The target was a polyketide cyclase / dehydrase and lipid transport protein from Opitutaceae.

Target sequence, possibly a single domain: MQTRLLTLTLAAPRATAFNFLADIENLPAWTGGLCEWVELHREGWWAYTALGELAVETKVDDIAGVIDLSLRHVSGWSLVIPLRVRSDGEGGALVHAACRQTAGLTDEHYERLFEALLTGLRELPAQLHPELAVA

Starting nanobody, numbered sequentially along the chain: QVQLQESGGGLVQAGGSLRLSCAASGSIPNVPEMGWYRQAPGKEREQVAGIDSSGRTYYADSVKGRFTISRDNDTVYLQMNSLKPEDTAVYYCAADPDFGVLVKITVTYWGQGTQVTVSS

In silico complex, binder last:
Amino acid sequence: MQTRLLTLTLAAPRATAFNFLADIENLPAWTGGLCEWVELHREGWWAYTALGELAVETKVDDIAGVIDLSLRHVSGWSLVIPLRVRSDGEGGALVHAACRQTAGLTDEHYERLFEALLTGLRELPAQLHPELAVA
Amino acid sequence: QVQLQESGGGLVQAGGSLRLSCAASGSIPNVPEMGWYRQAPGKEREQVAGIDSSGRTYYADSVKGRFTISRDNDTVYLQMNSLKPEDTAVYYCAADPDFGVLVKITVTYWGQGTQVTVSS
Repeated sequence: MQTRLLTLTLAAPRATAFNFLADIENLPAWTGGLCEWVELHREGWWAYTALGELAVETKVDDIAGVIDLSLRHVSGWSLVIPLRVRSDGEGGALVHAACRQTAGLTDEHYERLFEALLTGLRELPAQLHPELAVA
Repeated sequence: QVQLQESGGGLVQAGGSLRLSCAASGSIPNVPEMGWYRQAPGKEREQVAGIDSSGRTYYADSVKGRFTISRDNDTVYLQMNSLKPEDTAVYYCAADPDFGVLVKITVTYWGQGTQVTVSS
């Protein structure tokens, strides 16, 4: 089982990055095509992904900069992506993400998850400041 | 996918030498720092040596003058001389390549470790 730690630096303010990442409706925008869309059902949020339908669980602490994202499959495995968002001290933000391979996730599926997350994080600056990404 | 493979560990008598190597495989666009860590039984993993892309080095006080880190592109080496029984540990290679395009995105990778055993 693997865990990969990613560190992303952003010019966007901490609050902008935190609020964007903490909003479940933004999952399709930054997960690199893994999550195609989300729906709110009576029992909570669901993510519709290339790996199936996953129940969304988040724990958020804005003061600590914590977003603990978990996407649970009915068969019992989960995609677990803890995020930490901090100020860089110069008006920007640092995002730390852990990409965890939980039990039941094959090495091949884990690699696809990691590549999707990496692709999505490369696009995150444009999602936060679309006017800066277009000439 | 990026993988790190250590080699060169083994059993050696005190005062002896070993040379560890760690090769990175896969697409690695930029690896600004690579290094060696060790973990003895019942202890926390500690950094032993590091080297950045410009060739600047770091050494733990306990190994200064005995260990030399060097780098050839994406391969890192640790020459260990004058080995002592307290150097006995599992030695891990680490790398933090940058996968970003417009912004820096670093990812930390670890090797599986290689055992170094120094007998008195």

All structures and binding outcomes were computed predictions, and none was tested by experiment.

## Mutant 1: positions 96 and 105

The binder's CDR3 loop was mutated from D to E at position 96 and I to L at position 105. The starting design could not be placed reliably on the target, so its contacts were unknown. Predicted binding improved, and this mutant became the parent, the best design so far and the basis for further mutation. Binder L105 lay against target L6, L8, L118, L121 and R122, whereas E96 made no persistent contact. Leucine plausibly suited this largely hydrophobic patch, although neither mutation was tested separately.

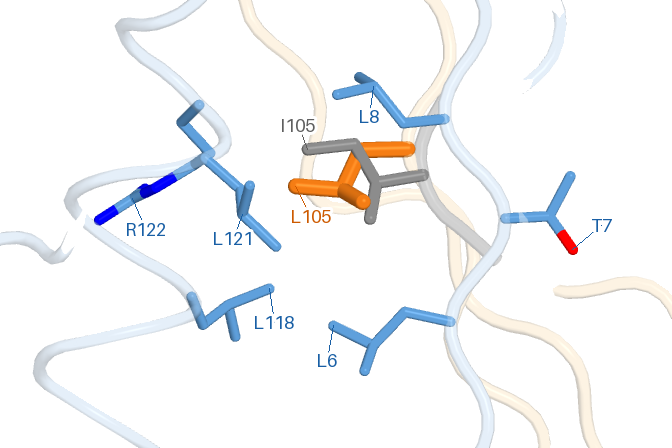
I to L at position 105, with the old side chain gray, the new one orange, and target residues including L6, L8, L118 and L121 blue. Dashes in these pictures mark polar contacts in a single prediction; some don't hold up in repeat predictions, and the text doesn't count them.

## Mutant 2: positions 105 and 106

L to Y at position 105 was combined with T to L at position 106. The parent's leucine occupied the hydrophobic patch, and its threonine shared a main-chain hydrogen bond with target T7. Taken as a whole, the mutant was predicted to bind far less tightly and was discarded. No reliable binding mode emerged. Tyrosine may have been too bulky, but the two effects could not be separated.

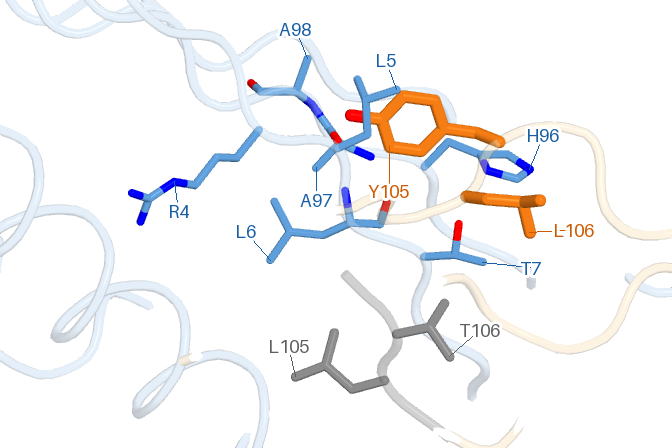
L to Y at position 105 and T to L at position 106, overlaid on the parent's pose near target L5, L6 and T7.

## Mutant 3: position 108

T to P at position 108 replaced a residue whose backbone was hydrogen-bonded to that of target L5. What this produced was much weaker predicted binding, with no dependable placement. Proline lacks an amide hydrogen and restricts the backbone, so it probably disrupted pairing with the target strand.

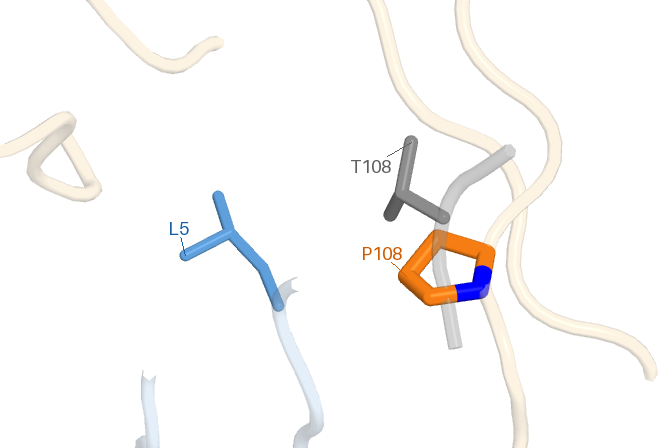
T to P at position 108, beside target L5.

## Mutant 4: positions 101 and 108

V to A at position 101 accompanied T to V at position 108. Binder V101 had only grazed target R122, while T108 paired with target L5. In a word, the prediction was worse, and by a wide margin. The complex was no longer well defined. Valine can still form backbone hydrogen bonds, so the cost may have come from losing the threonine hydroxyl, shortening residue 101, or both.

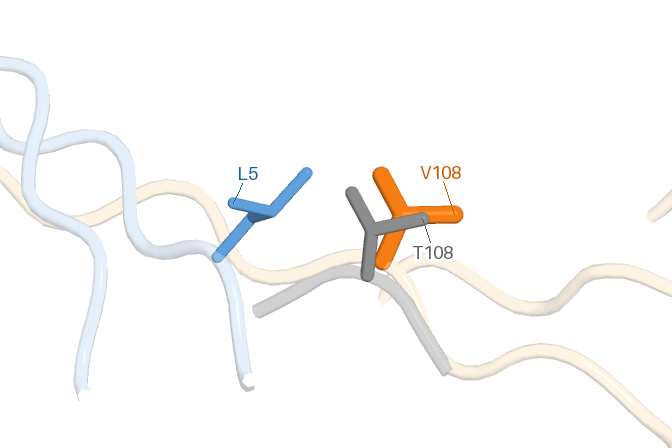
T to V at position 108, overlaid on the parent's pose beside target L5.

## Mutant 5: position 105

L to Q at position 105 altered the residue lying among target L6, L8, L118, L121 and R122. The mutant showed far poorer predicted binding and could not be positioned with confidence. A polar amide probably gave up its water at this patch without finding hydrogen-bond partners in return.

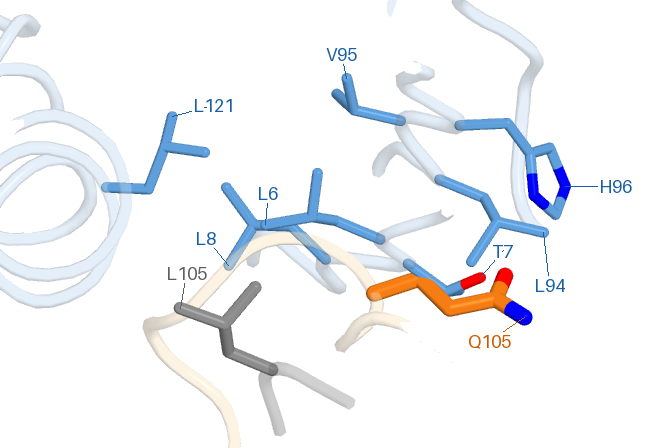
L to Q at position 105, overlaid on the parent's pose near target L6, L8 and L121.

## Mutant 6: positions 101 and 103

V to A at position 101 was paired with V to I at position 103. The first valine had brushed target R122, and the second rested on target T9 and P125. Predicted binding worsened sharply, leaving no trustworthy arrangement to inspect. Either change in side-chain size could have disturbed the loop's fit.

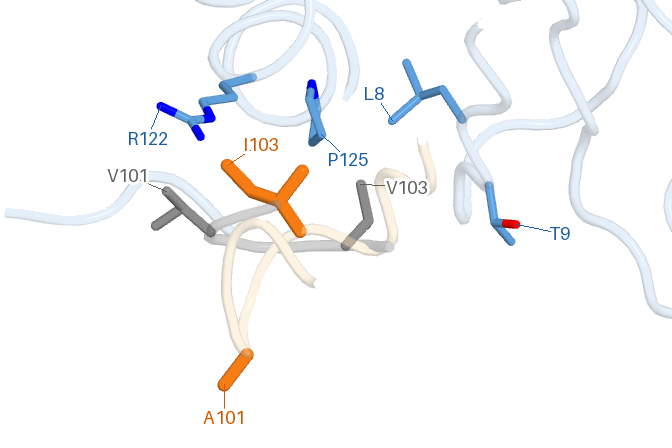
V to I at position 103 and V to A at position 101, with target L8, T9, R122 and P125.

## Mutant 7: position 103

V to I at position 103 was next made singly, adding one carbon beside target T9 and P125. Taken alone, it was predicted to weaken binding, and placement again became uncertain. Valine apparently fitted better here. The loss was smaller than in mutant 6, suggesting that alanine at position 101 had added a penalty there.

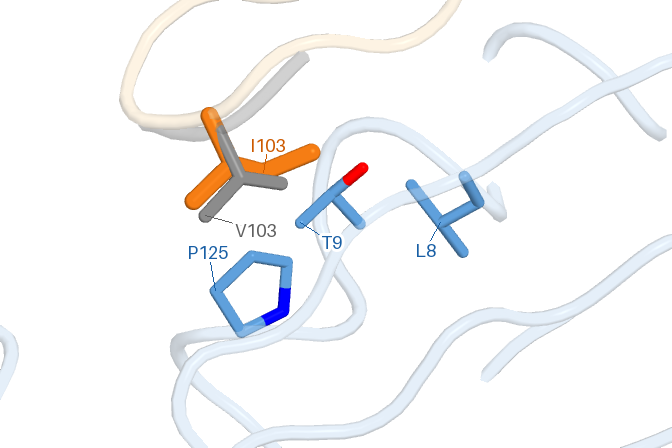
V to I at position 103, with target L8, T9 and P125.

## Mutant 8: positions 97 and 100

P to V at position 97 and G to D at position 100 replaced two residues without persistent target contacts. What the pair produced was tighter predicted binding, and this mutant became the parent. Binder D100 lay against target R122 and formed a salt bridge with it, while V97 made no stable contact.

Nearby, binder V103 exchanged its contact with target T9 for one with R122, binder K104 lost a hydrogen bond to target T9, and binder L105 left target L6. Charge pairing was the likeliest source of the gain, though an effect of removing the proline could not be excluded.

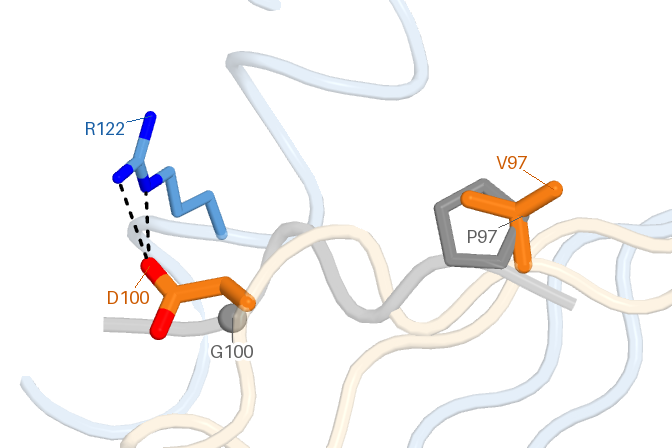
G to D at position 100 and P to V at position 97, with target R122.

## Mutant 9: positions 105 and 107

L to F at position 105 and V to L at position 107 enlarged two hydrophobic residues. In the new parent, the first touched target L8 and R122, and the second target F114. Put briefly, the prediction was much worse.

The binder shifted, bringing F105 against target L8, L10, R122 and P125, and L107 against target L6, L8 and L118. Binder D98 took over the salt bridge from D100, and framework residues Q1 and Q3 gained contacts, but binder F99 lost target L118 and binder V103 lost target R122. The larger side chains seemed to force a less favorable arrangement.

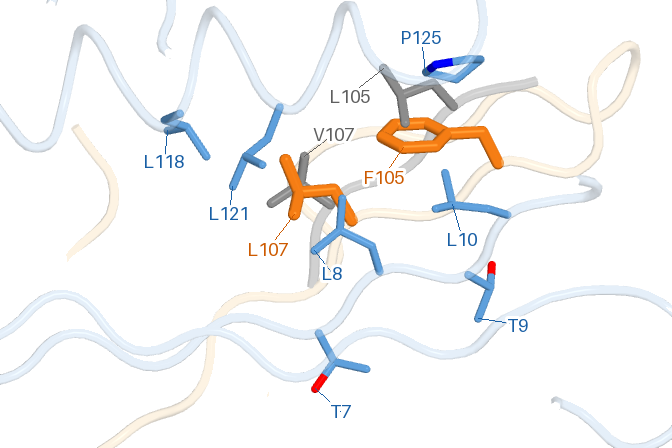
L to F at position 105 and V to L at position 107, with the parent overlaid on the new pose near target L8, L10, L118 and P125.

## Mutant 10: position 108

T to N at position 108 placed another polar residue at the backbone pairing with target L5. The mutant showed poorer predicted binding. The hydrogen bond survived and binder V107 gained contact with target L6, so the contacts did not explain the loss. Threonine, being both polar and branched at the beta carbon, may have suited this stretch particularly well.

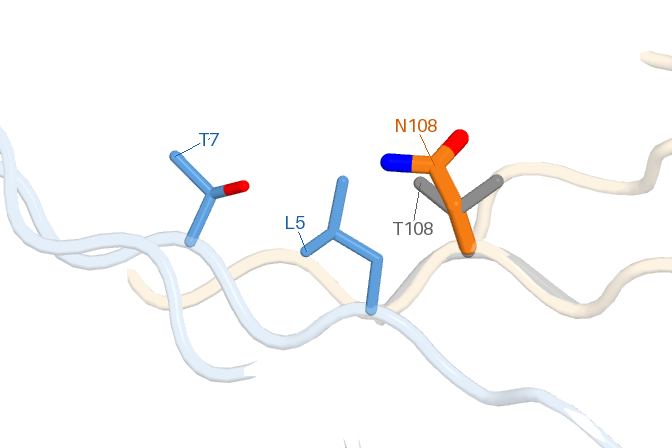
T to N at position 108, with target L5 and T7.

## Mutant 11: position 54

S to G at position 54 changed a CDR2 residue with no stable target contact. Predicted binding held about level, and the parent was retained. Glycine made no lasting contact either, consistent with a position outside the interface.

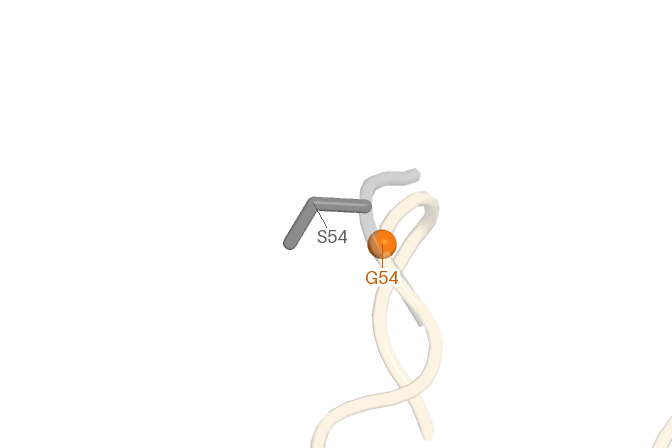
S to G at position 54, with no target residue near enough to draw.

## Mutant 12: positions 103 and 104

V to I at position 103 was combined with K to H at position 104. Binder V103 had touched target R122 and P125, while K104 lay against target T9 and still shared a main-chain hydrogen bond with it. Taken together, the mutations were predicted to loosen binding. Binder I103 kept the valine's contacts, added target L8 and bonded to the T9 backbone, whereas H104 touched T9 without that bond. Binder V107 also reached target L6. The relocated bond may have reflected less favorable strand pairing, and isoleucine had already carried a cost in mutant 7.

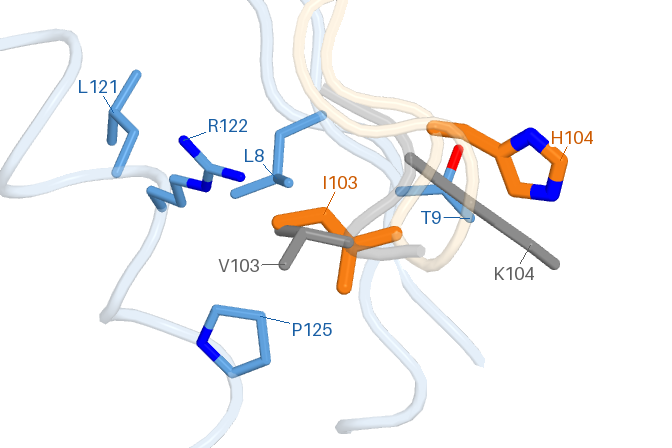
V to I at position 103 and K to H at position 104, with target L8, T9, R122 and P125.

## Mutant 13: position 100

D to E at position 100 lengthened the side chain that formed the salt bridge with target R122. What resulted was far weaker predicted binding, without a credible binding mode. Because the charge was conserved, the interaction probably depended on the shorter reach of aspartate.

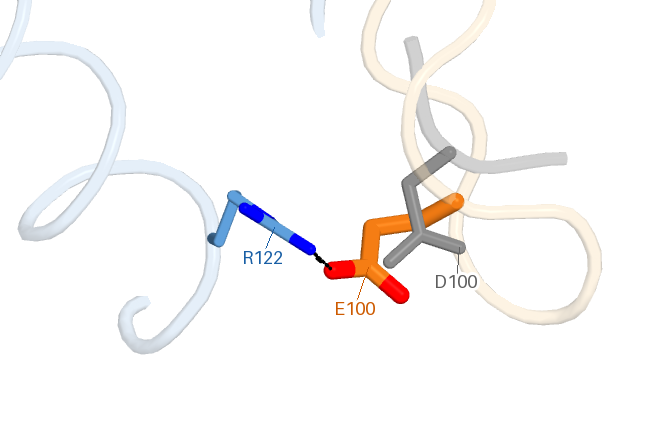
D to E at position 100, with target R122.

## Mutant 14: position 105

L to Y at position 105 was now made alone, at the contact with target L8 and R122. In short, the predicted outcome was far worse. The binder found no well-defined position. As mutants 2 and 9 had suggested, the site appeared to accommodate an aromatic ring poorly.

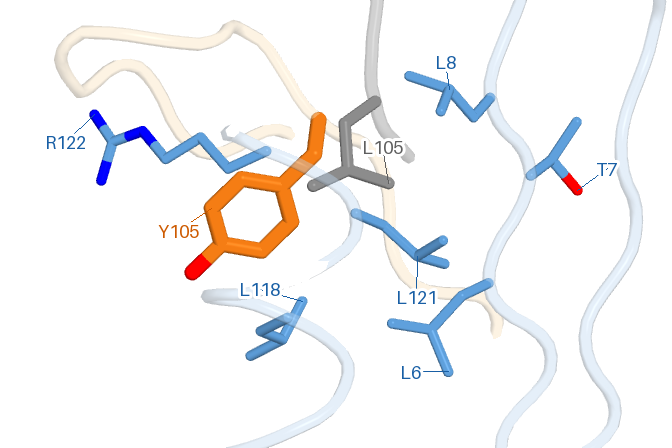
L to Y at position 105, overlaid on the parent's pose near target L8, L118, L121 and R122.

## Mutant 15: position 106

T to E at position 106 introduced a charge where the binder's backbone paired with target T7. The mutant showed essentially unchanged predicted binding and was not carried forward. Glutamate kept the hydrogen bond, suggesting that this position contributed chiefly through its main chain.

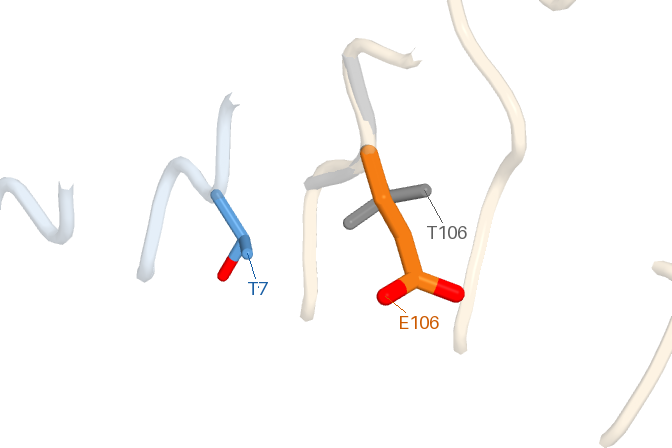
T to E at position 106, beside target T7.

## Mutant 16: positions 103 and 106

V to Y at position 103 was made with T to Y at position 106. The valine had touched target R122 and P125, and the threonine had paired with target T7. Predicted binding worsened. Binder Y106 preserved the pairing and V107 gained target L6, but binder Y103 touched only target P125, and K104 lost its main-chain bond to target T9. The ring at position 103 may have pried that end of the strand loose, although its effect was not isolated.

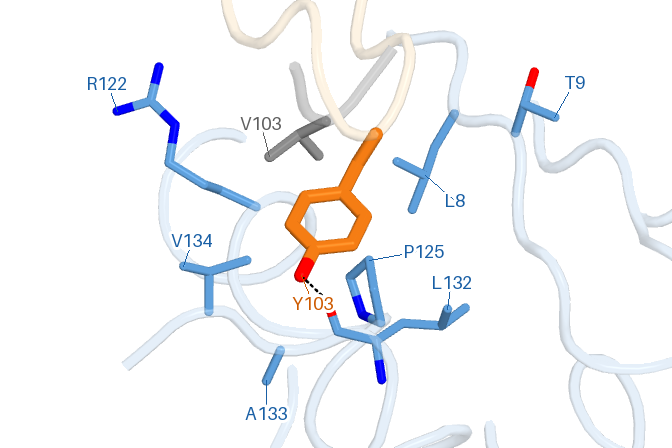
V to Y at position 103, near target L8, T9, R122 and P125.

## Mutant 17: position 32

P to K at position 32 altered a CDR1 residue with no persistent target contact. Taken alone, this mutation was predicted to tighten binding, and the mutant became the parent. The lysine also made no stable contact, but binder Q3 now touched target Q2. The contacts offered little explanation, and any effect through loop shape or overall charge remained conjectural.

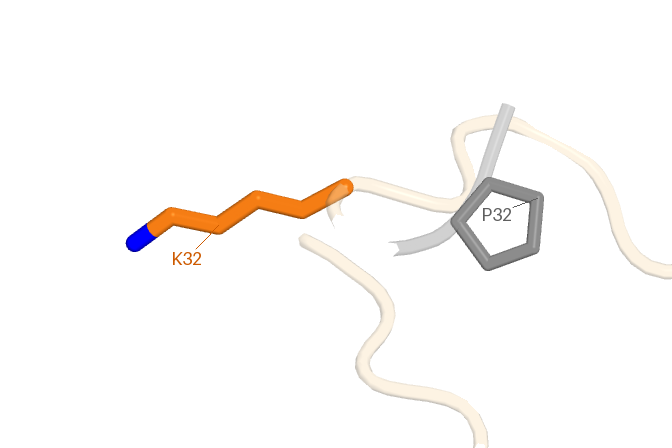
P to K at position 32, with no target residue near enough to draw.

## Mutant 18: position 99

F to V at position 99 shrank a side chain that rested on target L118 and R122. What this produced was virtually unaltered predicted binding, so the parent was kept. Valine retained target L118 but lost R122, while binder V107 gained target L6. A smaller hydrophobic residue apparently sufficed.

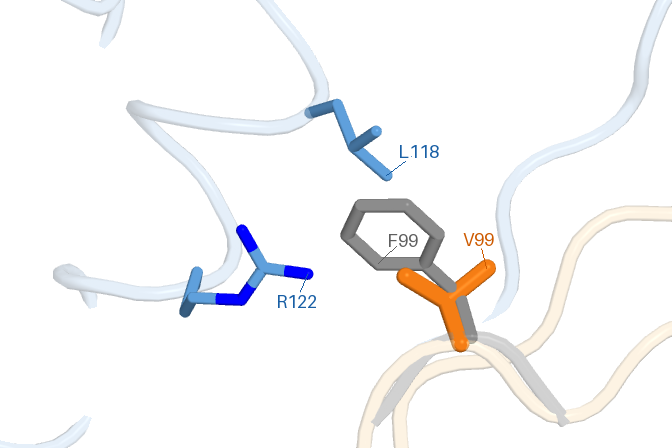
F to V at position 99, with target L118 and R122.

## The resulting design

The best design was mutant 17. It carried P to K at position 32, D to E at position 96, P to V at position 97, G to D at position 100 and I to L at position 105. Its predicted binding was far better than that of the starting nanobody, and its interface was modelled with moderate confidence.

Final sequence: QVQLQESGGGLVQAGGSLRLSCAASGSIPNVKEMGWYRQAPGKEREQVAGIDSSGRTYYADSVKGRFTISRDNDTVYLQMNSLKPEDTAVYYCAAEVDFDVLVKLTVTYWGQGTQVTVSS

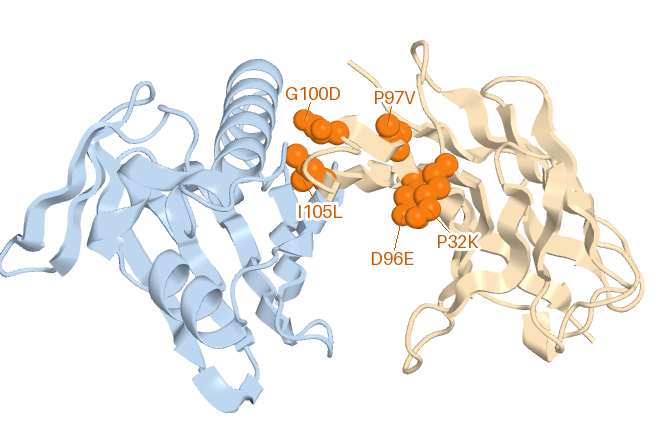
The final complex, with the target pale blue, the binder pale orange and side chains that differ from the start as orange spheres.

The predictions favored a binder that ran alongside the target's first strand, with binder K104, T106, T108 and W110 bonding through their backbones to target T9, T7, L5 and T3, respectively. Hydrophobic side chains engaged the neighboring surface: binder V103 met target R122 and P125, L105 met L8 and R122, V107 met F114, and F99 met L118 and R122. The preferred binder residues were valine at 103, leucine at 105, threonine at 108 and aspartate at 100, which paired with the charge of target R122. Lysine was preferred to proline at 32, while valine at 99 and glutamate at 106 were tolerated.

The predictions disfavored polar or aromatic residues at 105, larger residues at 103, glutamate at 100, every replacement tried at 108 and, less certainly, alanine at 101. At the core of this interface, side-chain size and shape appeared to matter as much as chemical class.